The target is a bacterial protein with a HicB-like antitoxin domain: MRYLVVIEKGSDNYSAYLPDVPGCVAAGRTPEETLQLLAEALELHLEGLKEDGLPIPTPTSVANYIEIEHVSAG

The starting binder is a 126-residue nanobody: EVQLVESGGGLVQPGGSLRLSCAASGRTFSINIMAWYRQAPGKGRELVAGITSRGRADYADSVKGRFTISRDNAKNTLYLQMNSLRPEDTAVYYCVALTYGAAISPYGLRAGKDYWGQGTLVTVSS

Predicted structure:
Amino acid sequence: MRYLVVIEKGSDNYSAYLPDVPGCVAAGRTPEETLQLLAEALELHLEGLKEDGLPIPTPTSVANYIEIEHVSAG
Amino acid sequence: EVQLVESGGGLVQPGGSLRLSCAASGRTFSINIMAWYRQAPGKGRELVAGITSRGRADYADSVKGRFTISRDNAKNTLYLQMNSLRPEDTAVYYCVALTYGAAISPYGLRAGKDYWGQGTLVTVSS
């Protein structure tokens, strides 16, 4: 089972979250560190849901890119 | 070293609103995630909302739609706008800063270092 992760670049760091698993977020200095931290938080989160008898979210999200013709910066 | 000071707690009637603030000082450049946790009497601490330095916010289901977390990175200040307050929102609210690499969820946190404020009491009662 795998979940989509979105990594967002900030000015000095990265943030990450999972569209299908609300409540888990991570931040780090690199995309790799941020992904690793999110994975650790996700593991704890899913285990907590299971222990509480709550449903495990189903991965339903996909990502894609849409090509847009270049718009000149003014 | 990061120091956190909360303010804005108090007594409010059901349906009312409060705005909590948390001022961060010290080595604030290392803060990656800020969050609000709360602890009701006789209960454990639970995540209310978290926000990354980029502004990505997430909320516990129990407060979604009623509470809004925000941060002002220039002032190193975290806010929690609490609307439509209910008696079950009564708790001590803690500001938390997670430094270096960090991650949170309602079931746990990881950080290079975590810092906690002293808490501010919110009482929702008629």

The site spans a set of target strands, including E8, S15, Y17 and V25 to G28, their adjoining loops, and a helical face running from E33 to D52. Residues are numbered sequentially along each chain, without an antibody numbering scheme. All structures and outcomes here are computed, so treat them as plausible predictions that no experiment has checked.

Each mutant is made from the best design so far, called the baseline, and compared with it. The first baseline is the starting nanobody, which cannot be placed on the target with confidence.

## A102R/Y107R

Two CDR3 residues, neither with reliable contacts, become arginine. The binder is predicted to end up binding worse. Its placement is also uncertain, so no contact explains the loss, and the baseline stays.

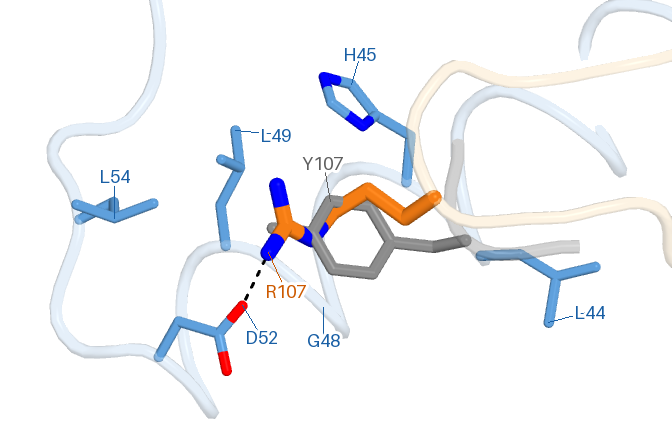
Y107R near target L44, H45 and D52, with the old side chain gray, the new one orange and target residues blue. The close-ups each come from a single predicted structure, whose polar contacts are dashed; the description keeps to bonds found in a majority of the models.

## Y107Q/R110W

CDR3 trades a tyrosine for glutamine and an arginine for tryptophan, both at positions with unknown partners. Under this pair, predicted binding is worse. There is still no dependable pose to interpret, and neither mutation is kept.

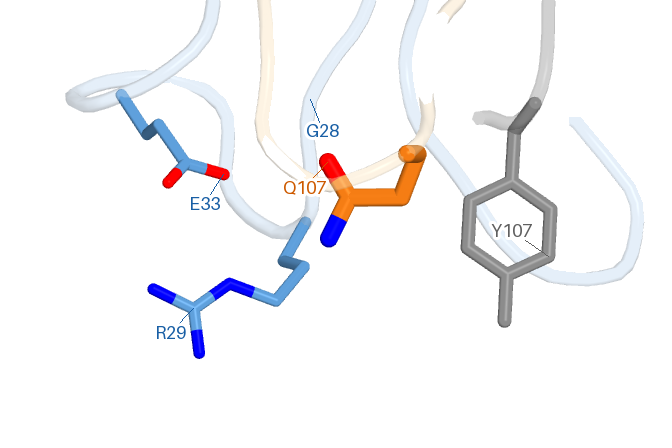
Y107Q near target G28, R29 and E33, with the old binder laid onto the new pose.

## R56I/D58Y/S105D

Two charged CDR2 residues become uncharged, while CDR3 gains an acid. What the originals touch is unclear. Modelled affinity goes down, and with the complex unresolved, the loss cannot be traced to any one of the three.

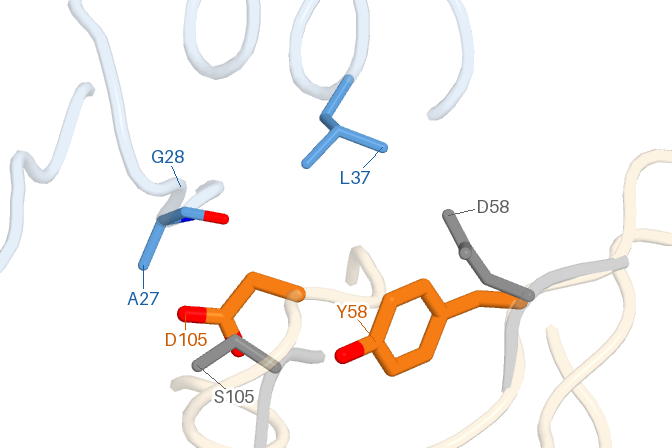
S105D and D58Y near target A27, G28 and L37, with the old binder overlaid on the new pose.

## G101A/S105T/Y107F

These conservative CDR3 changes add two methyl groups and remove a hydroxyl, again without known contacts to go on. Were the binder to take them on, the expected result would be a loss of binding. The geometry remains too uncertain to say why.

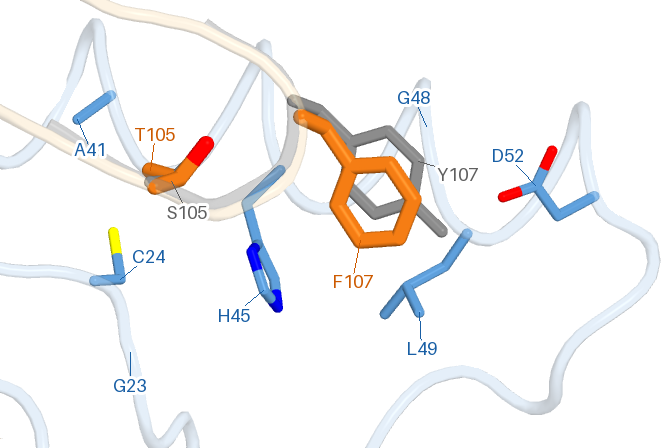
Y107F and S105T near target C24, H45 and D52.

## R56F/I104W

Aromatic rings replace an arginine in CDR2 and an isoleucine in CDR3, neither with an established partner. The binder ends up binding worse in the prediction. The added hydrophobic surface brings no convincing pose, and the starting design remains the baseline.

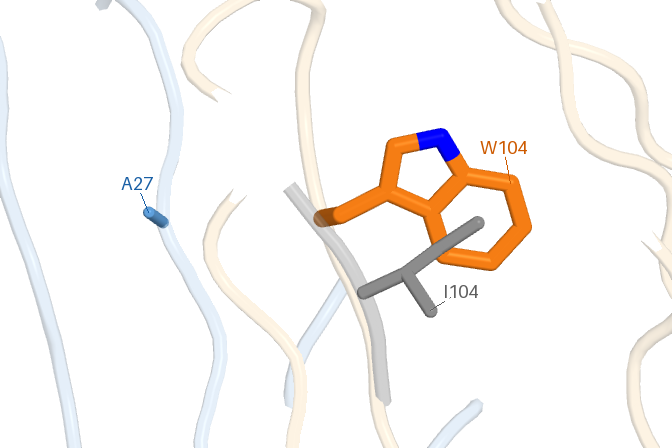
I104W near target A27, with the old binder superimposed on the new pose.

## S105R/P106R

Neighbouring CDR3 residues with undetermined contacts both become arginine. Under this change, modelled binding is worse. Losing proline could loosen the loop, but there is no trustworthy structure to support that idea.

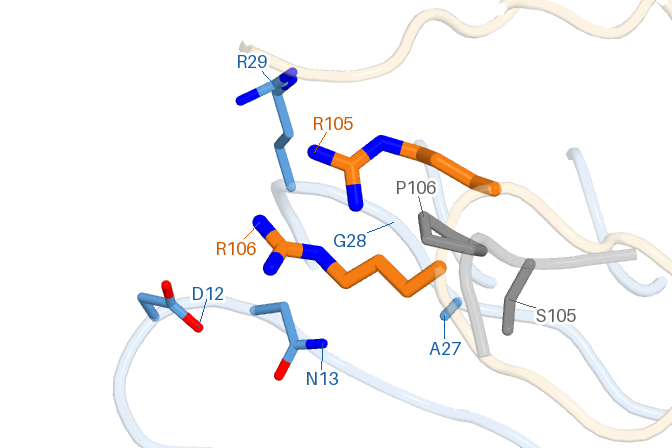
S105R and P106R near target D12, N13 and R29, with the old binder laid onto the new pose.

## D58A

A CDR2 aspartate, its contacts unknown, is trimmed to alanine. Under D58A, predicted affinity goes up sharply, and this mutant becomes the baseline.

The binder now has a well-defined pose, with its A58 resting against target G23 and V25. That patch offers no positive charge to compensate for burying a carboxylate, so a small nonpolar side chain probably suits it much better. The earlier D58Y also removes the charge, but it adds a large ring and comes with two other mutations.

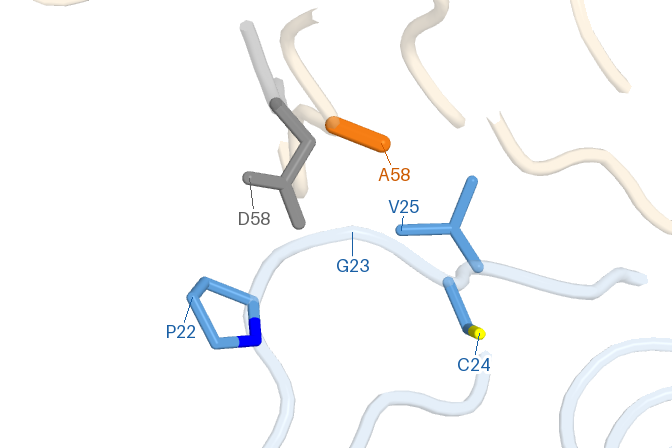
D58A beside target P22, G23, C24 and V25.

## Y100E

Y100 in CDR3 lies against target R29. Were the binder to take on glutamate here, the predicted result would be essentially no change in binding, so the baseline stays.

The new E100 only grazes target E33. Elsewhere, binder I104 meets target V25 and binder S105 hydrogen-bonds to target H45, while binder N32 loses its packing against target N13. The tyrosine appears dispensable, or these shifts make up for it.

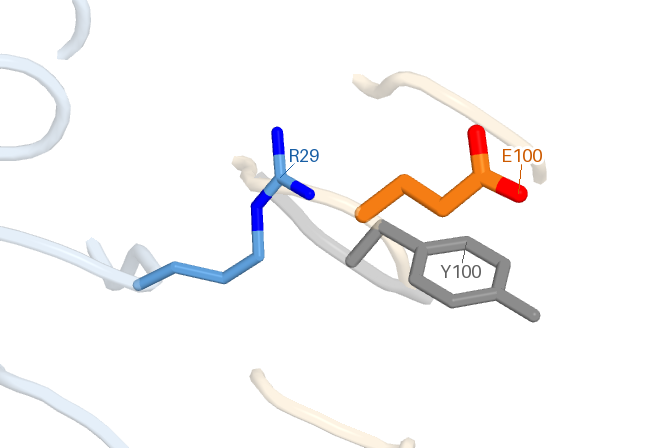
Y100E beside target R29.

## R54N/Y100E/G108T

Binder R54 stretches across target E8, G10 and S15 and hydrogen-bonds to the backbone of K9. In CDR3, Y100 leans on target R29 and G108 just reaches target L44. With all three replaced, the binder is predicted to bind better, and the set is carried forward.

The shorter N54 hydrogen-bonds to target S15 and the backbone of E8, while T108 fits against A41 and L44 on the target helix. E100 only brushes target A27, and the shifts elsewhere match those under Y100E alone. Since that mutation is neutral by itself, the gain probably comes from the new polar fit, the added helix packing, or both.

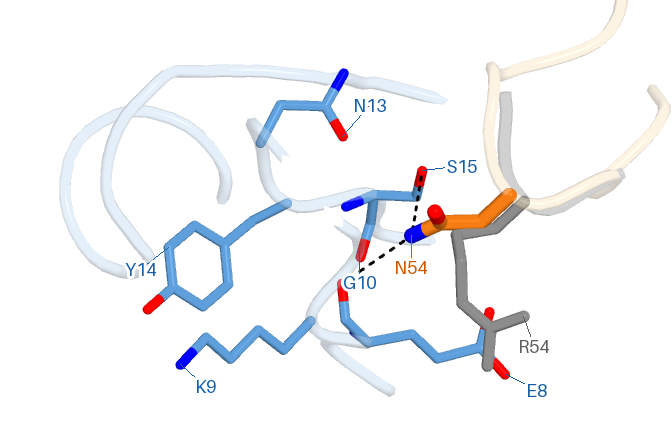
R54N among target E8, K9, G10 and S15.

## G101I/A102Y

In CDR3, G101 skims target A27, G28, E33 and L37, and A102 shares a backbone hydrogen bond with target A27. Under these two enlargements, predicted binding is far worse.

I101 does gain packing against the target, and Y102 keeps the backbone bond. However, binder N32 and I33 lose contact with target A27 and A26 respectively, and the salt bridge from binder R110 to target E40 breaks. The extra bulk seems to disturb how the rest of the binder sits.

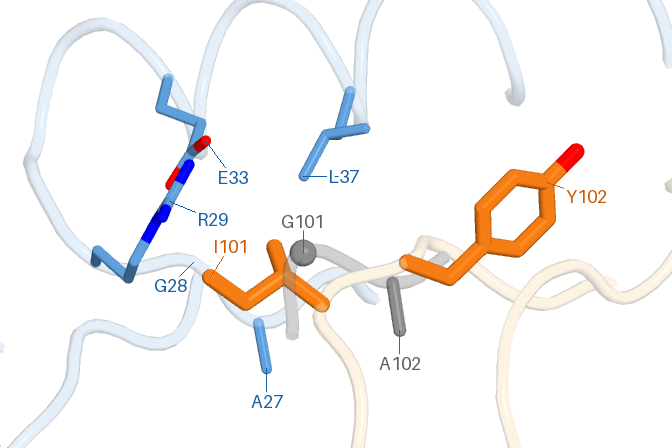
G101I and A102Y near target A27, G28, R29, E33 and L37.

## N32D/R56I

N32 in CDR1 hydrogen-bonds to target N13 and touches A27. R56 in CDR2 forms a salt bridge with target E8 and a hydrogen bond with Y17. Under N32D/R56I, computed affinity goes up, giving a new baseline.

D32 keeps both of the asparagine's contacts. I56 gives up the polar bonds and lies across target E8, S15 and Y17, while binder I33 slips off target A27. A compact hydrophobe may cover this strand surface more cheaply than a flexible arginine, or aspartate may accept a stronger hydrogen bond. The pair does not separate these possibilities.

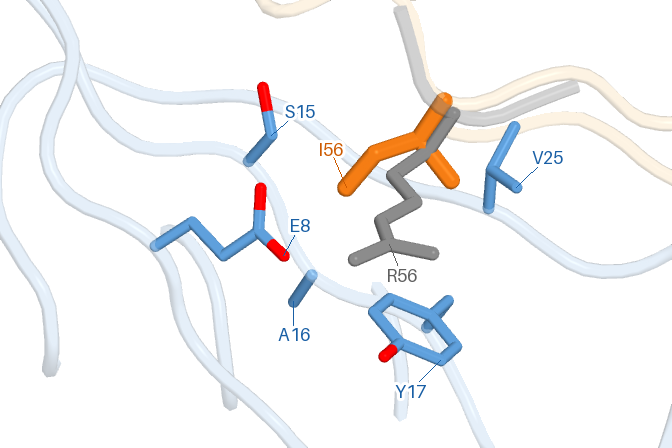
R56I against target E8, S15 and Y17.

## A58V/G101S/A102F

Binder A58 sits on target G23 and V25, binder G101 makes only glancing contacts, and binder A102 pairs with the backbone of target A27. Were all three to grow, the expected result would be a large loss of binding.

V58 keeps the same partners, S101 hydrogen-bonds to target E33, and F102 presses against target A26 and A27. Meanwhile, CDR1 residues D32 and I33 lose their packing along target V25 to A27. Crowding at binder positions 101 and 102 is again plausible, though V58 may contribute.

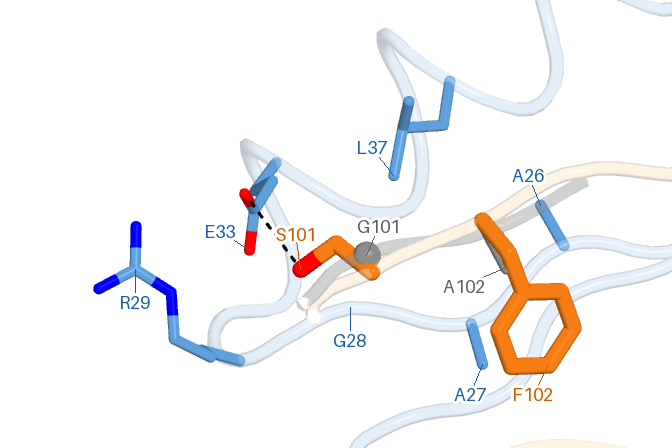
A102F and G101S near target A26, A27 and E33.

## I33W/A103M

Binder I33 covers target V25 and A26, and binder A103 nestles between target A26 and L37. With these larger replacements, the binder ends up with far weaker predicted binding.

Both positions lose target A26: W33 keeps only V25, and M103 reaches along the target helix to L37, E40 and A41. In CDR2, T52 and A58 come off target V25, and I56 comes off target E8. The larger side chains probably prop the binder away from the strands.

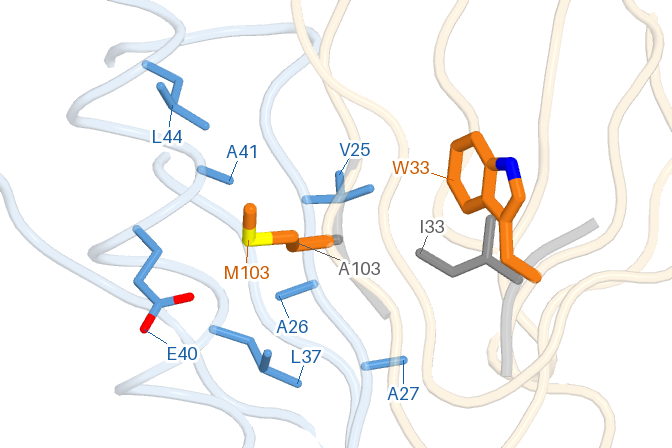
A103M and I33W near target V25, A26, L37, E40 and A41.

## D32M/I56V

Binder D32 bonds to target N13 and touches A27, while binder I56 spans target E8, S15 and Y17. Under D32M/I56V, modelled binding is worse.

M32 finds no stable partner, and V56 reaches only target Y17. Binder I33 regains target A27, but that apparently cannot offset a lost hydrogen bond and reduced coverage. Either mutation could be responsible, and both are dropped.

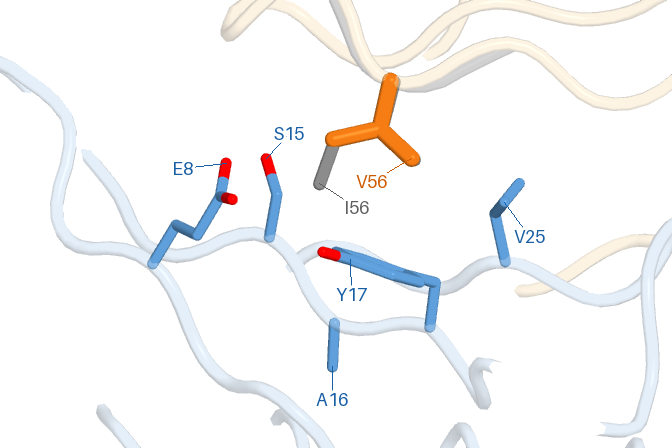
I56V near target E8, S15 and Y17.

## A57S/T108Y

Binder A57 hardly reaches target V25, and binder T108 rests on target A41 and L44. Under this pair, predicted affinity holds steady, and the baseline is unchanged.

S57 remains peripheral. Y108 keeps the helix contacts and adds packing and a hydrogen bond with target E40. There seems to be room for a ring here, although extra contacts do not necessarily buy anything.

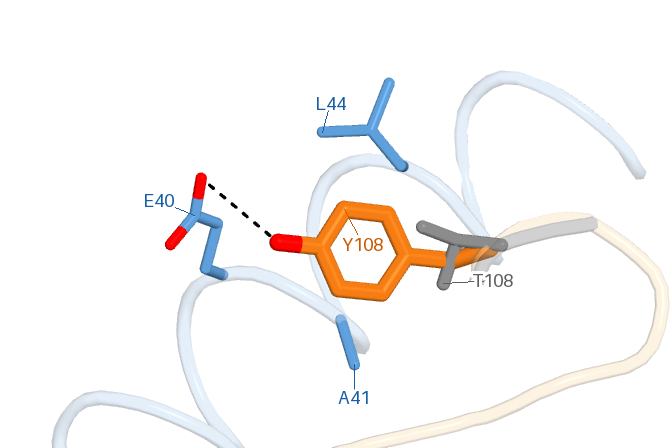
T108Y beside target E40, A41 and L44.

## A102L

Binder A102, which holds target A27 through its backbone, now changes alone. Were the binder to take on leucine, the predicted result would be a severe loss of binding.

The backbone bond survives, but leucine adds no packing of its own. Binder I33 shifts from target V25 toward A27, binder I104 loses its packing on V25, and binder T108 leaves target L44. This single mutation suggests that bulk at 102 is enough to unsettle the interface, which may also explain the earlier mutants with rings there.

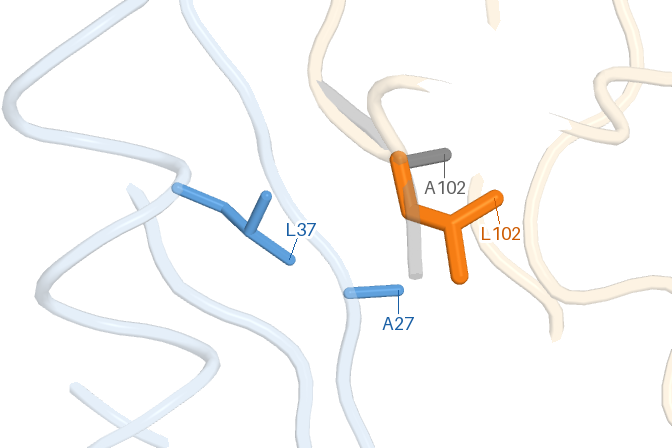
A102L near target A27 and L37.

## T52V/N54H/I104Y

Binder T52 hydrogen-bonds to target S15 and touches V25, and binder N54 bonds to the backbone of target E8. Binder I104 holds target V25 through both backbone pairing and packing. As for this triple mutant, it is predicted to bind far worse.

V52 lacks threonine's hydroxyl and loses the bond to target S15. H54 bonds to S15 in place of the E8 backbone, and Y104 keeps isoleucine's contacts. Binder positions 33, 52 and 58 all lose target V25. Disrupted polar bonds in CDR2 or crowding by the tyrosine could each be the cause.

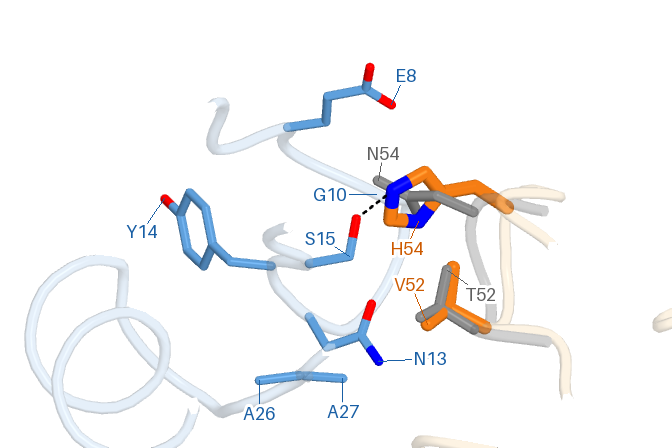
N54H and T52V near target E8, G10 and S15.

## T52L/I56R/T108V

Binder T52 engages target S15 and V25, binder I56 covers target E8, S15 and Y17, and binder T108 meets target A41 and L44. Under these mutations, computed binding is essentially unaffected, so the baseline stands.

L52 keeps its packing without the hydrogen bond, R56 restores its bonds to target E8 and Y17, and V108 extends to target H45. Gains and losses may cancel. The hydroxyl at binder position 52 does not look essential in this combination.

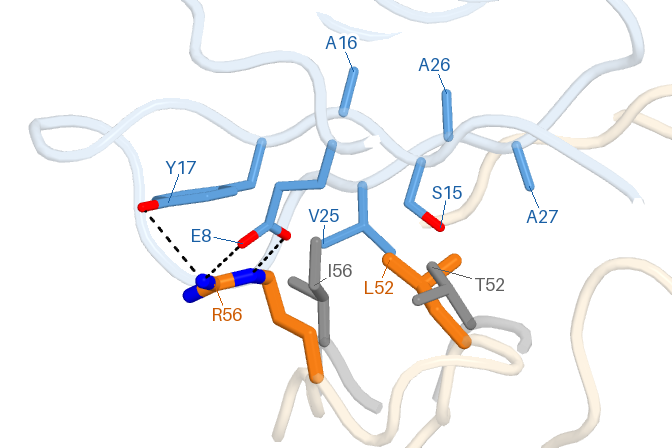
T52L and I56R near target E8, S15, Y17 and V25.

## A102Y/A103Y

Binder A102 pairs with the backbone of target A27, and binder A103 tucks against target A26 and L37. With tyrosine at both, predicted affinity goes down steeply.

Y102 reaches target L37, and Y103 spreads along the helix and hydrogen-bonds to target E40. Yet binder I33 and I104 both lose their packing on target V25. The rings probably gain the helix at the expense of a close fit to the strand.

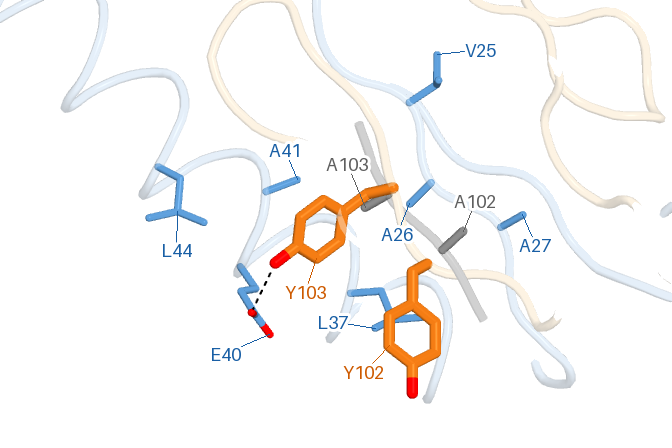
A103Y and A102Y near target A26, A27, L37, E40 and L44.

## What this target wants

The best design overall carries N32D/R54N/R56I/D58A/Y100E/G108T. It has a confidently modelled interface and is predicted to bind far better than the start.

Its sequence is: EVQLVESGGGLVQPGGSLRLSCAASGRTFSIDIMAWYRQAPGKGRELVAGITSNGIAAYADSVKGRFTISRDNAKNTLYLQMNSLRPEDTAVYYCVALTEGAAISPYTLRAGKDYWGQGTLVTVSS

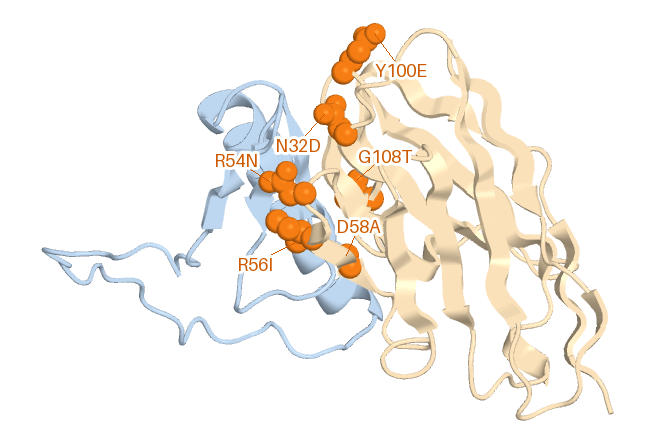
The whole final complex, with the target pale blue, the binder pale orange and side chains that differ from the start as orange spheres.

The predictions favor a binder that lies close against the target strand from V25 to A27. Binder A102 and I104 pair with its backbone, and binder I33 and A103 pack alongside. Position 58 does best with a small, uncharged side chain facing target G23 and V25, and alanine there is the only mutation that improves predicted binding on its own.

Around that core, the favored design uses short polar residues: binder D32 and S53 bond to target N13, binder T52 to target S15, and binder N54 to the backbone of target E8. Isoleucine at binder position 56 covers target Y17 and its neighbours, though arginine is workable in one combination.

On the helix, binder S105, P106 and Y107 gather around target H45, with Y107 also bonding to target D52, and binder R110 pairs with target E40. Binder position 108 supplies packing against target A41 and L44, where threonine, valine and tyrosine all appear acceptable.

The predictions argue against aspartate at binder position 58 and bulk at 102, and more tentatively against enlarging 33, 101 or 103. Big side chains in this tight region can win contacts of their own while costing the binder its fit along the target strand.